Designing a nanobody against an actinomycete carrier domain

How does a binder grip a surface where greasy side chains lie right beside acidic ones? Nonpolar groups favour burial, but a carboxylate pays to leave water unless it finds a polar partner. That is the problem posed by our target, a carrier domain-containing protein from Actinomycetes. Every structure and binding outcome here comes from a model, and none has been measured.

The target sequence: MMSAQSPEAIIQAHWCDVLGVEEALPEDGFFELGGHSLLAIELLERIESELGIEIPADVLFVEGTLSAVLNAAGKAMAQ

The starting nanobody: QVQLVESGGGLVQPGRSLRLSCAASGYNGAIIFMAWYRQAPGKQRELVASILSSGRTSYADSVKGRFTISRDNGKNTVYLQMNSLKPEDTAVYYCNVEGDSYWGQGTQVTVSS

A model of the two together, with the target as the first chain:
């Protein structure tokens, strides 16, 4: 039996993996760090598949920050 | 240069329908994210619906079951079918493509007796 990662740790790991960075700060922007539309879709799919939630795409495409993604995921999980 | 042209707005009675269109031109590459936002007088702009090139959709709670977003990828055009319109749907409706990058000028929808 493996220890469960927190939702935040799971999201941060996918963020870093998709963007090719080692760390991400809450205020960092997905597109400012070199993301683009296809990577944004890949990130959302990874997060949603692993956590069993749905994140509205505008969270990433319009707000664009790690903190926005974390907040939206928290809301989706509370429902 | 990218241009977004909204159309289909107008004045209608409560309970009626409208269909909005937004044609995007001048965009280089595939458009992944398309959305409709609206802004009523004195209120902040809010998301109404979004659609990805895959066909995946998302809706504001206030319009679920009444509004349907769709797109024609061959024409780079997004649509909003608005059924069972209510006075609170009165707003300027804005087309958005690829997030903060591109916004249309808006089309007025007024729902009034």
């Amino acid at each position: 039996m493996m220890s469960a990662q927190s939702p935040e740790a799971i999201i941060q790991a996918h963020w870093c993996d998709v963007l090719g960075v080692e760390e991400a700060l809450p205020e960092d922007g997905f597109f400012e760090l070199g993301g683009h539309s296809l990577l944004a879709i890949e990130l959302l799919e990874r997060i949603e598949s692993e956590l069993g939630i749905e994140i509205p795409a505008d969270v990433l495409f319009v707000e664009g920050t790690l903190s926005a993604v974390l907040n939206a995921a928290g809301k989706a999980m509370a429902q | 240069q990218v241009q977004l042209v909204e159309s289909g707005g107008g004045l209608v009675q409560p309970g009626r329908s409208l269909r909005l269109s937004c044609a995007a031109s001048g965009y280089n590459g595939a458009i992944i994210f398309m959305a409709w936002y609206r802004q009523a007088p004195g209120k902040q702009r809010e998301l109404v619906a979004s659609i990805l090139s895959s066909g995946r959709t998302s809706y504001a709670d206030s319009v679920k079951g009444r509004f349907t977003i769709s797109r024609d990828n061959g024409k780079n055009t997004v649509y909003l079918q608005m059924n069972s319109l209510k006075p609170e749907d009165t707003a300027v409706y804005y087309c958005n493509v690829e997030g903060d990058s591109y916004w249309g000028q808006g089309t007025q929808v007024t729902v009034s007796s």

Numbering runs sequentially along each chain, not by an antibody scheme. Target residues are always identified as such, and all others belong to the binder. The site comprises the target's helical Ser37, Leu38, Ile41, Ala57, Asp58, Phe61 and Val62, with its loop residues Phe31, Glu54 and Pro56. Each trial is built on, and compared with, the best design so far, which we call the baseline.

Trial 1. Could you say whether Asn28Thr/Phe33Trp/Ser58Arg/Glu98Asp favours binding? In CDR1, Asn28 has no steady contact, while Phe33 rests on the target's Ala57, Asp58, Phe61 and Val62. Ser58 in CDR2 grazes the target's Pro56, and Glu98 in CDR3 hydrogen-bonds to its Ser37.

Result: Yes, it is predicted to be favourable, and it becomes the baseline. Trp33 and the unchanged Ser50 now hydrogen-bond to the target's Asp58, while Arg58 forms a salt bridge with that residue and lies against the target's Pro56. Asp98 keeps the hydrogen bond, and Thr28 makes no steady contact. Elsewhere, Ile32 gains the target's Leu38, Leu52 loses its Ile41, and Arg56 gives up its Glu48 and Ile55 backbone. Surrounding the target's Asp58 with partners plausibly helps, though no single replacement can take the credit.

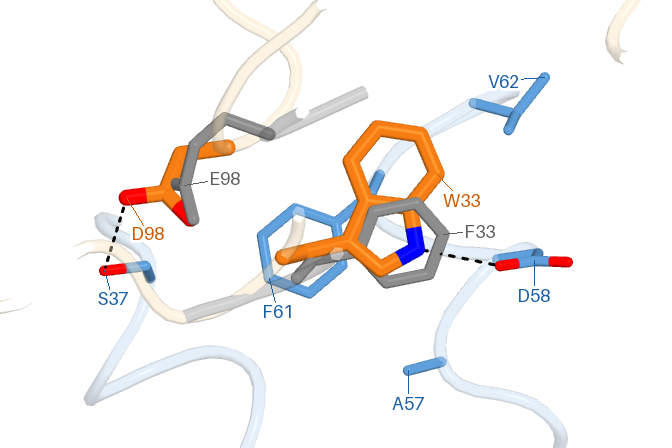
Phe33Trp and Glu98Asp near the target's Ser37, Asp58, Phe61 and Val62, with old side chains gray, new ones orange and target residues blue. Dashes in these pictures mark polar contacts in a single prediction; the text counts only contacts that most of the models share.

Trial 2. What happens to binding in the Ile32Thr/Arg56Tyr/Asp98Met variant? Ile32 packs against the target's Ser37, Leu38 and Ile41, Arg56 pairs with its Glu54, and Asp98 hydrogen-bonds to its Ser37.

Result: Predicted binding goes down sharply, and the baseline stays. No reliable pose emerges, so there are no new contacts to read. Losing nonpolar surface, a positive charge and a carboxylate could each contribute.

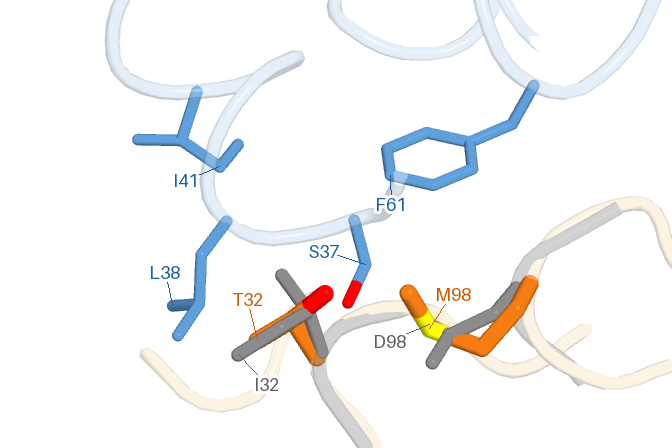
Ile32Thr and Asp98Met, overlaid on the baseline pose, near the target's Ser37, Leu38, Ile41 and Phe61.

Trial 3. Is binding diminished in the Asp100Gly variant? Asp100 sits in CDR3 with no lasting target contact.

Result: No, predicted binding is about the same, and the baseline keeps Asp100. Glycine makes no steady contact either, which suggests this side chain contributes little.

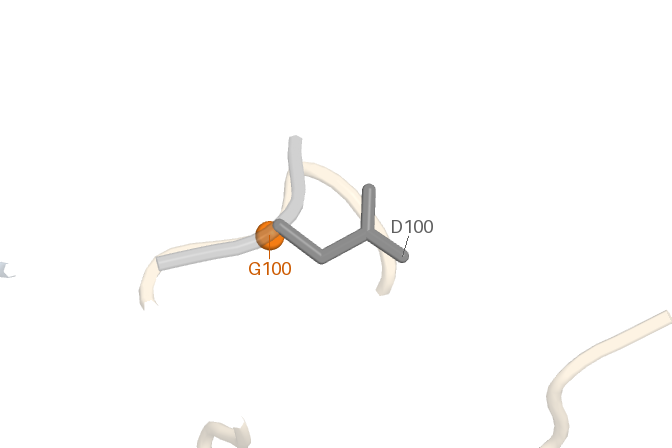
Asp100Gly, with no target residue close enough to draw.

Trial 4. How does Arg56Lys compare with the baseline? Arg56, in CDR2, forms a salt bridge with Glu54 in a target loop.

Result: It is predicted to outperform the baseline, and takes its place. Lys56 makes the same salt bridge, so the contacts do not explain the gain. The compact ammonium group may simply suit this spot better than the broad guanidinium.

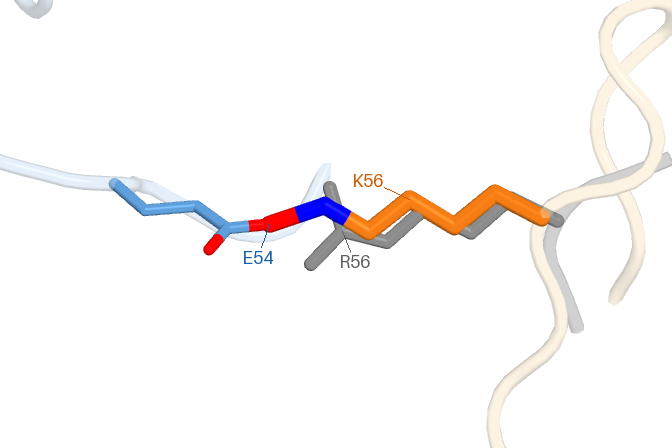
Arg56Lys beside the target's Glu54.

Trial 5. Is Leu52Tyr/Arg58Leu/Asp98Asn predicted to strengthen or weaken binding? Leu52 in CDR2 touches the target's Ala57, and Arg58 engages its Pro56 and Asp58. In the current baseline, Asp98 lies against the target's Ser37 and Phe61.

Result: It is predicted to weaken binding greatly, leaving no trustworthy pose, and is dropped. Leucine cannot make a salt bridge, asparagine lacks aspartate's charge, and tyrosine may crowd the helix. We cannot separate these possibilities.

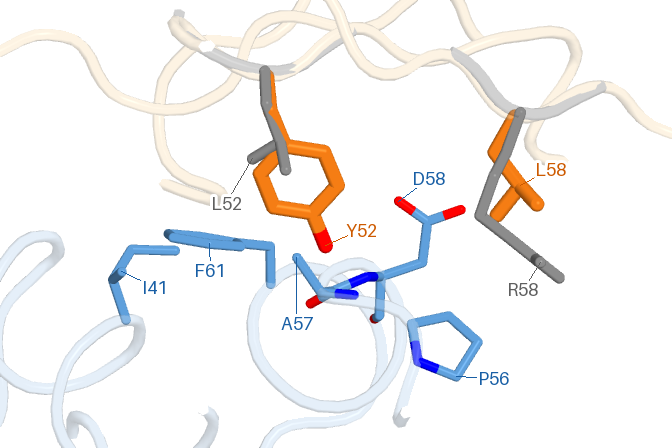
Leu52Tyr and Arg58Leu, overlaid on the baseline pose, near the target's Pro56, Ala57 and Asp58.

Trial 6. Would you call Ser50Thr/Leu52Met/Asp98Phe/Gly99Asn a favourable change? Ser50 in CDR2 hydrogen-bonds to the target's Asp58, and Leu52 meets its Ala57. Asp98 contacts the target's Ser37 and Phe61, and Gly99 just brushes that ring.

Result: No, it is predicted to be strongly unfavourable, and the baseline stands. The model cannot place this binder with confidence. The first two replacements are chemically mild, so one might suspect the added bulk in CDR3, but none is isolated.

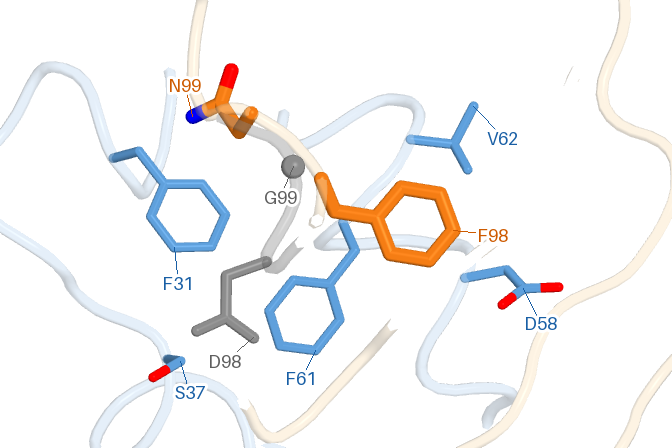
Asp98Phe and Gly99Asn, overlaid on the baseline pose, near the target's Phe31, Ser37 and Phe61.

Trial 7. What happens to binding with Trp33Tyr/Ser50Tyr/Lys56Asn/Gly99Leu? Trp33 and Ser50 both hydrogen-bond to the target's Asp58, and Trp33 also covers its Phe61 and Val62. Lys56 pairs with the target's Glu54, while Gly99 skims its Phe61.

Result: Predicted binding falls steeply, with no dependable pose, so nothing is kept. Tyrosine can donate a hydrogen bond, but probably not from the same place as tryptophan or serine. The salt bridge at position 56 is also forfeited.

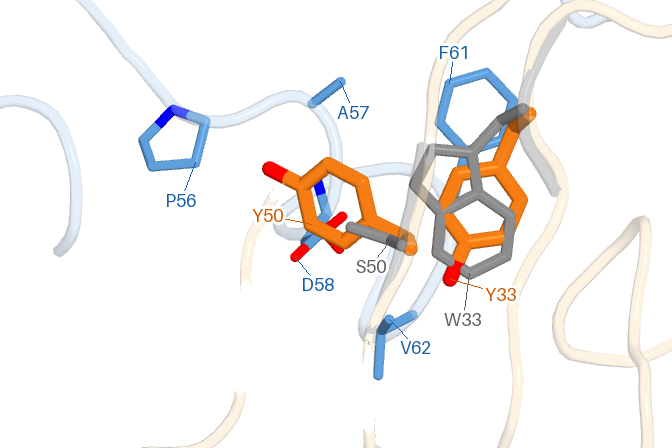
Trp33Tyr and Ser50Tyr, overlaid on the baseline pose, near the target's Asp58, Phe61 and Val62.

Trial 8. Is binding diminished by Ile32Leu/Lys56Ser/Gly99Tyr? Ile32 rests on the target's Ser37, Leu38 and Ile41, Lys56 bridges to its Glu54, and Gly99 lightly touches its Phe61.

Result: Yes, predicted binding is greatly diminished, and the baseline is unchanged. The binding position is uncertain. Leucine preserves nonpolar character but changes the branching, serine removes a charge, and tyrosine may not fit where glycine sat. Any of these could be responsible.

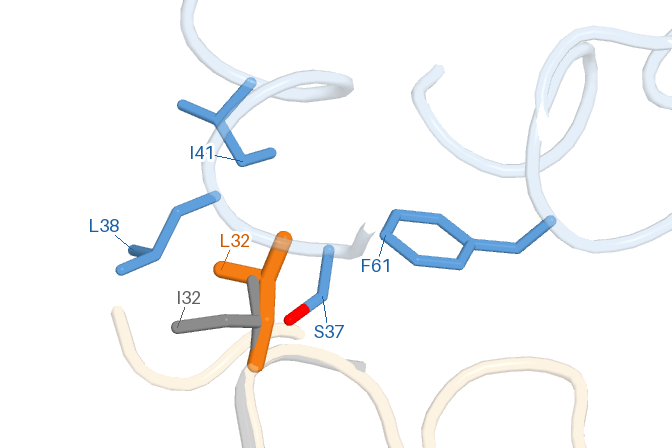
Ile32Leu, overlaid on the baseline pose, near the target's Ser37, Leu38 and Ile41.

Trial 9. How does Thr28Ile/Gly55Leu/Arg58Asn/Asp98Glu fare against the baseline? Thr28 and Gly55 have no steady target contact. Arg58 engages the target's Pro56 and Asp58, and Asp98 its Ser37 and Phe61.

Result: It is predicted to underperform the baseline and is set aside. Asn58 hydrogen-bonds to the target's Asp58, but the salt bridge and proline contact are gone, and framework Leu47 stops touching that aspartate. Glu98 hydrogen-bonds to the target's Ser37, while Ile28 and Leu55 make no lasting contact. Trading an ion pair for a neutral hydrogen bond is a plausible cause, though unproven.

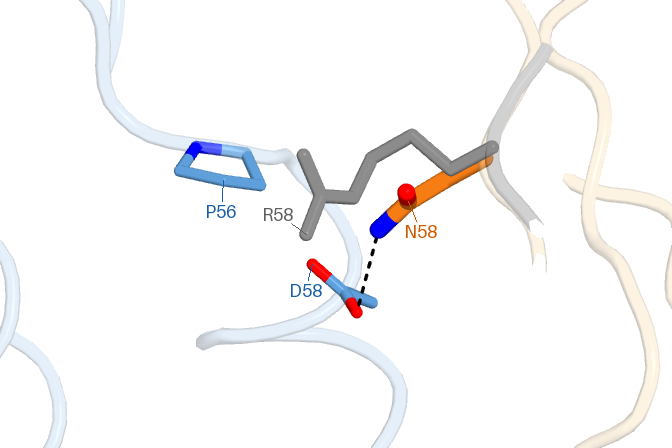
Arg58Asn beside the target's Pro56 and Asp58.

Trial 10. Should Ser50Gly strengthen or weaken binding? The hydroxyl of Ser50 hydrogen-bonds to the target's Asp58.

Result: It is predicted to weaken binding greatly, and Ser50 stays. This one replacement is enough to leave the pose unresolved. The likely reason is that the target's carboxylate loses a partner, although glycine's flexibility may also matter.

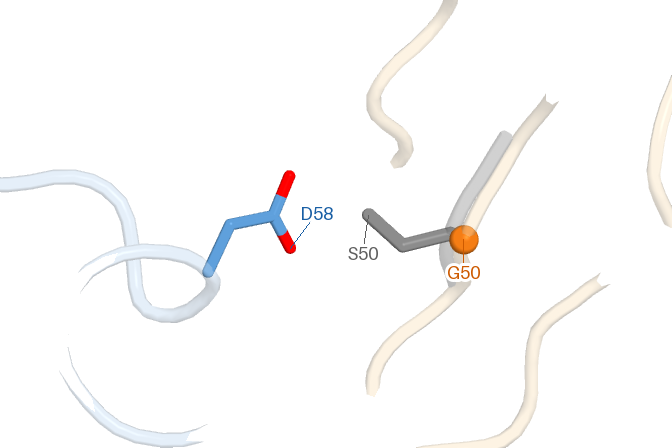
Ser50Gly, overlaid on the baseline pose, beside the target's Asp58.

Trial 11. Could you say whether Thr57Ala favours binding? Thr57 lies between Lys56 and Arg58 in CDR2 but has no steady target contact.

Result: It is predicted to be neutral, and the baseline keeps threonine. The binder's Ala57 has no steady contact either. Sitting between interface residues, it seems, need not make a side chain important.

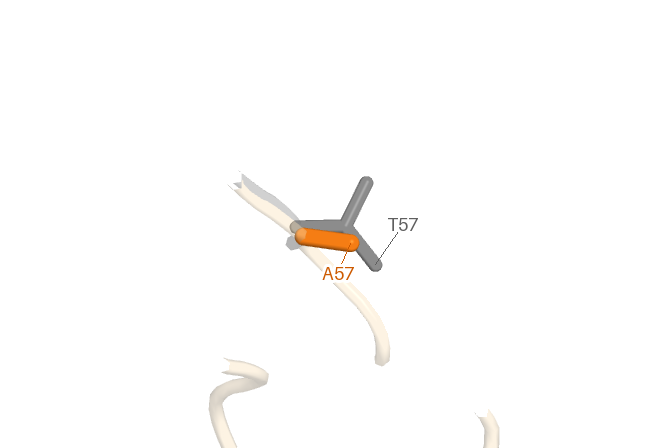
Thr57Ala, with no target residue within drawing range.

Trial 12. What happens to binding with Leu52Phe/Arg58Asn/Asp98Glu? Leu52 contacts the target's Ala57, Arg58 its Pro56 and Asp58, and Asp98 its Ser37 and Phe61.

Result: Predicted binding drops a long way, no convincing pose is found, and the variant is discarded. Trial 9 shared the last two replacements and kept a pose. That casts suspicion on the bulk of Phe52, although the variants also differ at positions 28 and 55.

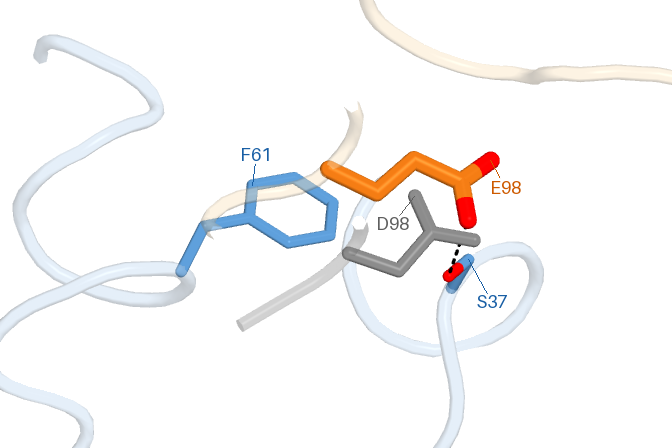
Asp98Glu near the target's Ser37 and Phe61.

Trial 13. Is binding diminished in Ser50Asp/Lys56Asn/Asp98Asn? Ser50 and Lys56 partner the target's Asp58 and Glu54 respectively, and Asp98 sits against its Ser37 and Phe61.

Result: Yes, the model predicts a severe loss and offers no firm pose, so the baseline holds. Asp50 would put a negative charge beside a target carboxylate, presumably repelling it, while the other replacements each remove a charge from the interface.

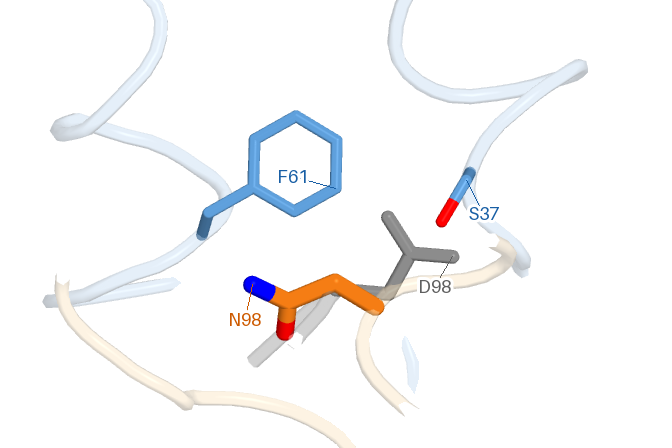
Asp98Asn near the target's Ser37 and Phe61.

Trial 14. How does Asp98Glu alone compare with the baseline? Asp98 packs against the target's Ser37 and Phe61.

Result: It is predicted to roughly match the baseline, which keeps aspartate. Glu98 hydrogen-bonds to the target's Ser37 in place of that packing. Either acid seems to serve, suggesting that the losses in trials 9 and 12 arise mainly from their other replacements.

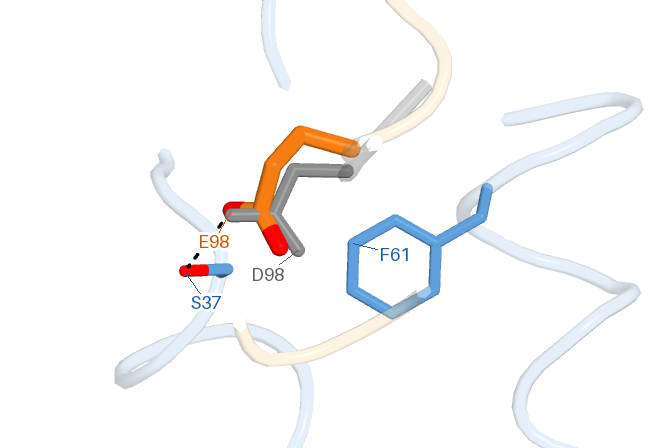
Asp98Glu beside the target's Ser37 and Phe61.

Trial 15. Is Ile32Pro/Leu52Ser/Arg58Gln expected to strengthen or weaken binding? Ile32 covers the target's Ser37, Leu38 and Ile41, Leu52 its Ala57, and Arg58 its Pro56 and Asp58.

Result: It is expected to weaken binding greatly and is not carried forward. Without a credible pose, we can only infer that a constrained CDR1 backbone, reduced nonpolar packing or the missing salt bridge is to blame.

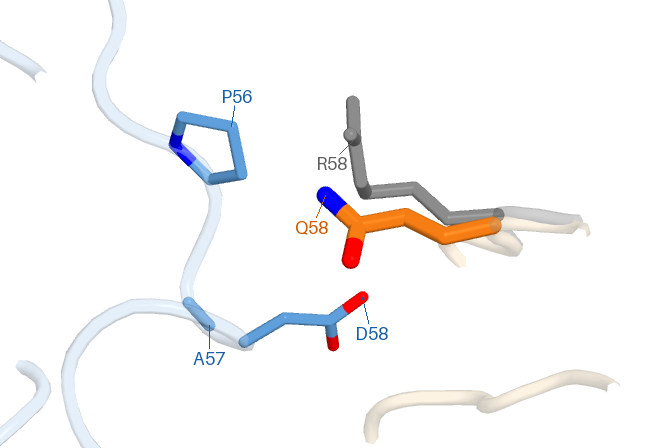
Arg58Gln, overlaid on the baseline pose, near the target's Pro56, Ala57 and Asp58.

Trial 16. Would you call Asp98Ser a favourable change? Asp98 is in contact with the target's Ser37 and Phe61.

Result: No, it is predicted to be highly unfavourable, with the pose left in doubt, and Asp98 stays. Serine can hydrogen-bond, but it is short and uncharged. Since glutamate is tolerated, this position probably needs a carboxylate, or at least more reach than serine offers.

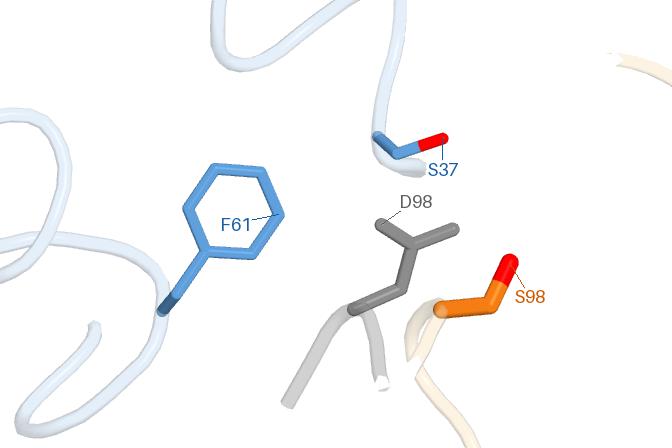
Asp98Ser, overlaid on the baseline pose, near the target's Ser37 and Phe61.

Trial 17. What happens to binding with Ile32Asn/Trp33Asp/Ser50Asp? Ile32 lies on the target's Ser37, Leu38 and Ile41, and Trp33 on its Phe61 and Val62. Both Trp33 and Ser50 hydrogen-bond to the target's Asp58.

Result: Predicted binding goes far down, no pose is well supported, and the baseline remains. The variant strips nonpolar surface from CDR1 and turns hydrogen-bond donors into acids facing an acid, both of which probably hurt.

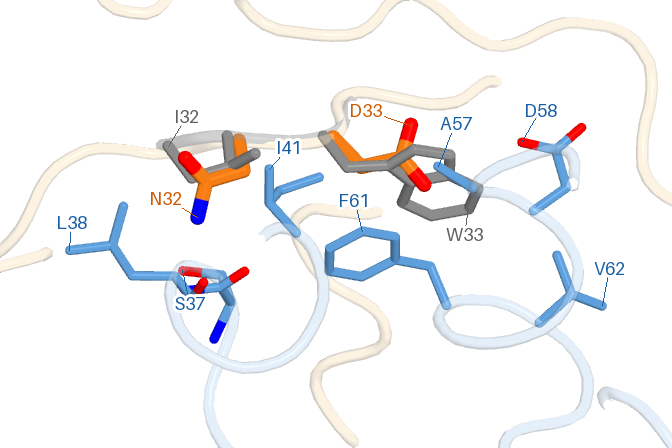
Trp33Asp and Ile32Asn, overlaid on the baseline pose, near the target's Leu38, Ile41, Asp58 and Phe61.

Trial 18. Is binding diminished by Ser54Asn/Thr57Ala/Ser101Gln? Ser54 and Thr57 are in CDR2, Ser101 is in CDR3, and none touches the target steadily.

Result: No, predicted binding is enhanced, and this becomes the baseline. The new residues make no steady contact either, so the contacts offer no explanation. Thr57Ala was neutral alone, which points to the other replacements or the combination, perhaps through loop conformation.

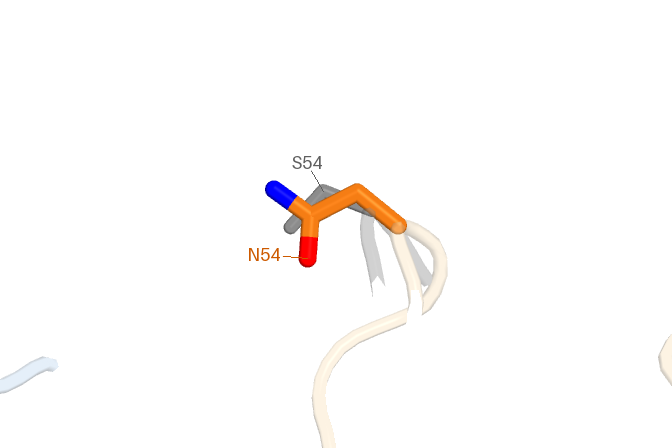
Ser54Asn, with no target residue near enough to show.

The best design overall is that of trial 18, which also carries the replacements from trials 1 and 4. It is predicted to bind far better than the starting nanobody, with a confidently modelled interface.

Its sequence: QVQLVESGGGLVQPGRSLRLSCAASGYTGAIIWMAWYRQAPGKQRELVASILSNGKARYADSVKGRFTISRDNGKNTVYLQMNSLKPEDTAVYYCNVDGDQYWGQGTQVTVSS

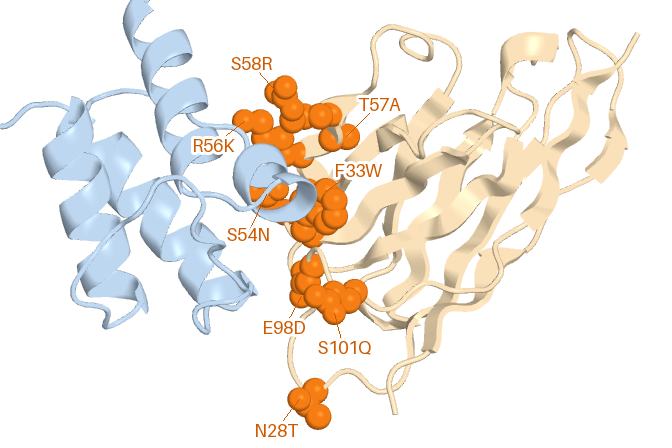
The whole final complex, with the target pale blue, the binder pale orange and side chains that differ from the start as orange spheres.

So what does this target want from a binder? The predictions favour surrounding its Asp58 with donors: the indole of Trp33, the small hydroxyl of Ser50 and the positive charge of Arg58. They favour lysine over arginine at position 56, opposite the target's Glu54, and an acid at position 98, beside its Ser37. Nonpolar packing completes the modelled interface, with Ile32 on the target's Leu38 and Ile41, Trp33 on its Phe61 and Val62, Leu47 on its Asp58 and Val62, Leu52 on its Ala57, and Arg58 along its Pro56.

The clearest things to avoid are glycine at position 50 and serine at 98, each tested alone. With less certainty, because these changes came in groups, the predictions disfavour acids facing the target's Asp58, loss of positive charge at 56 or 58, replacing Ile32, aromatic rings at 52 and added bulk at 99.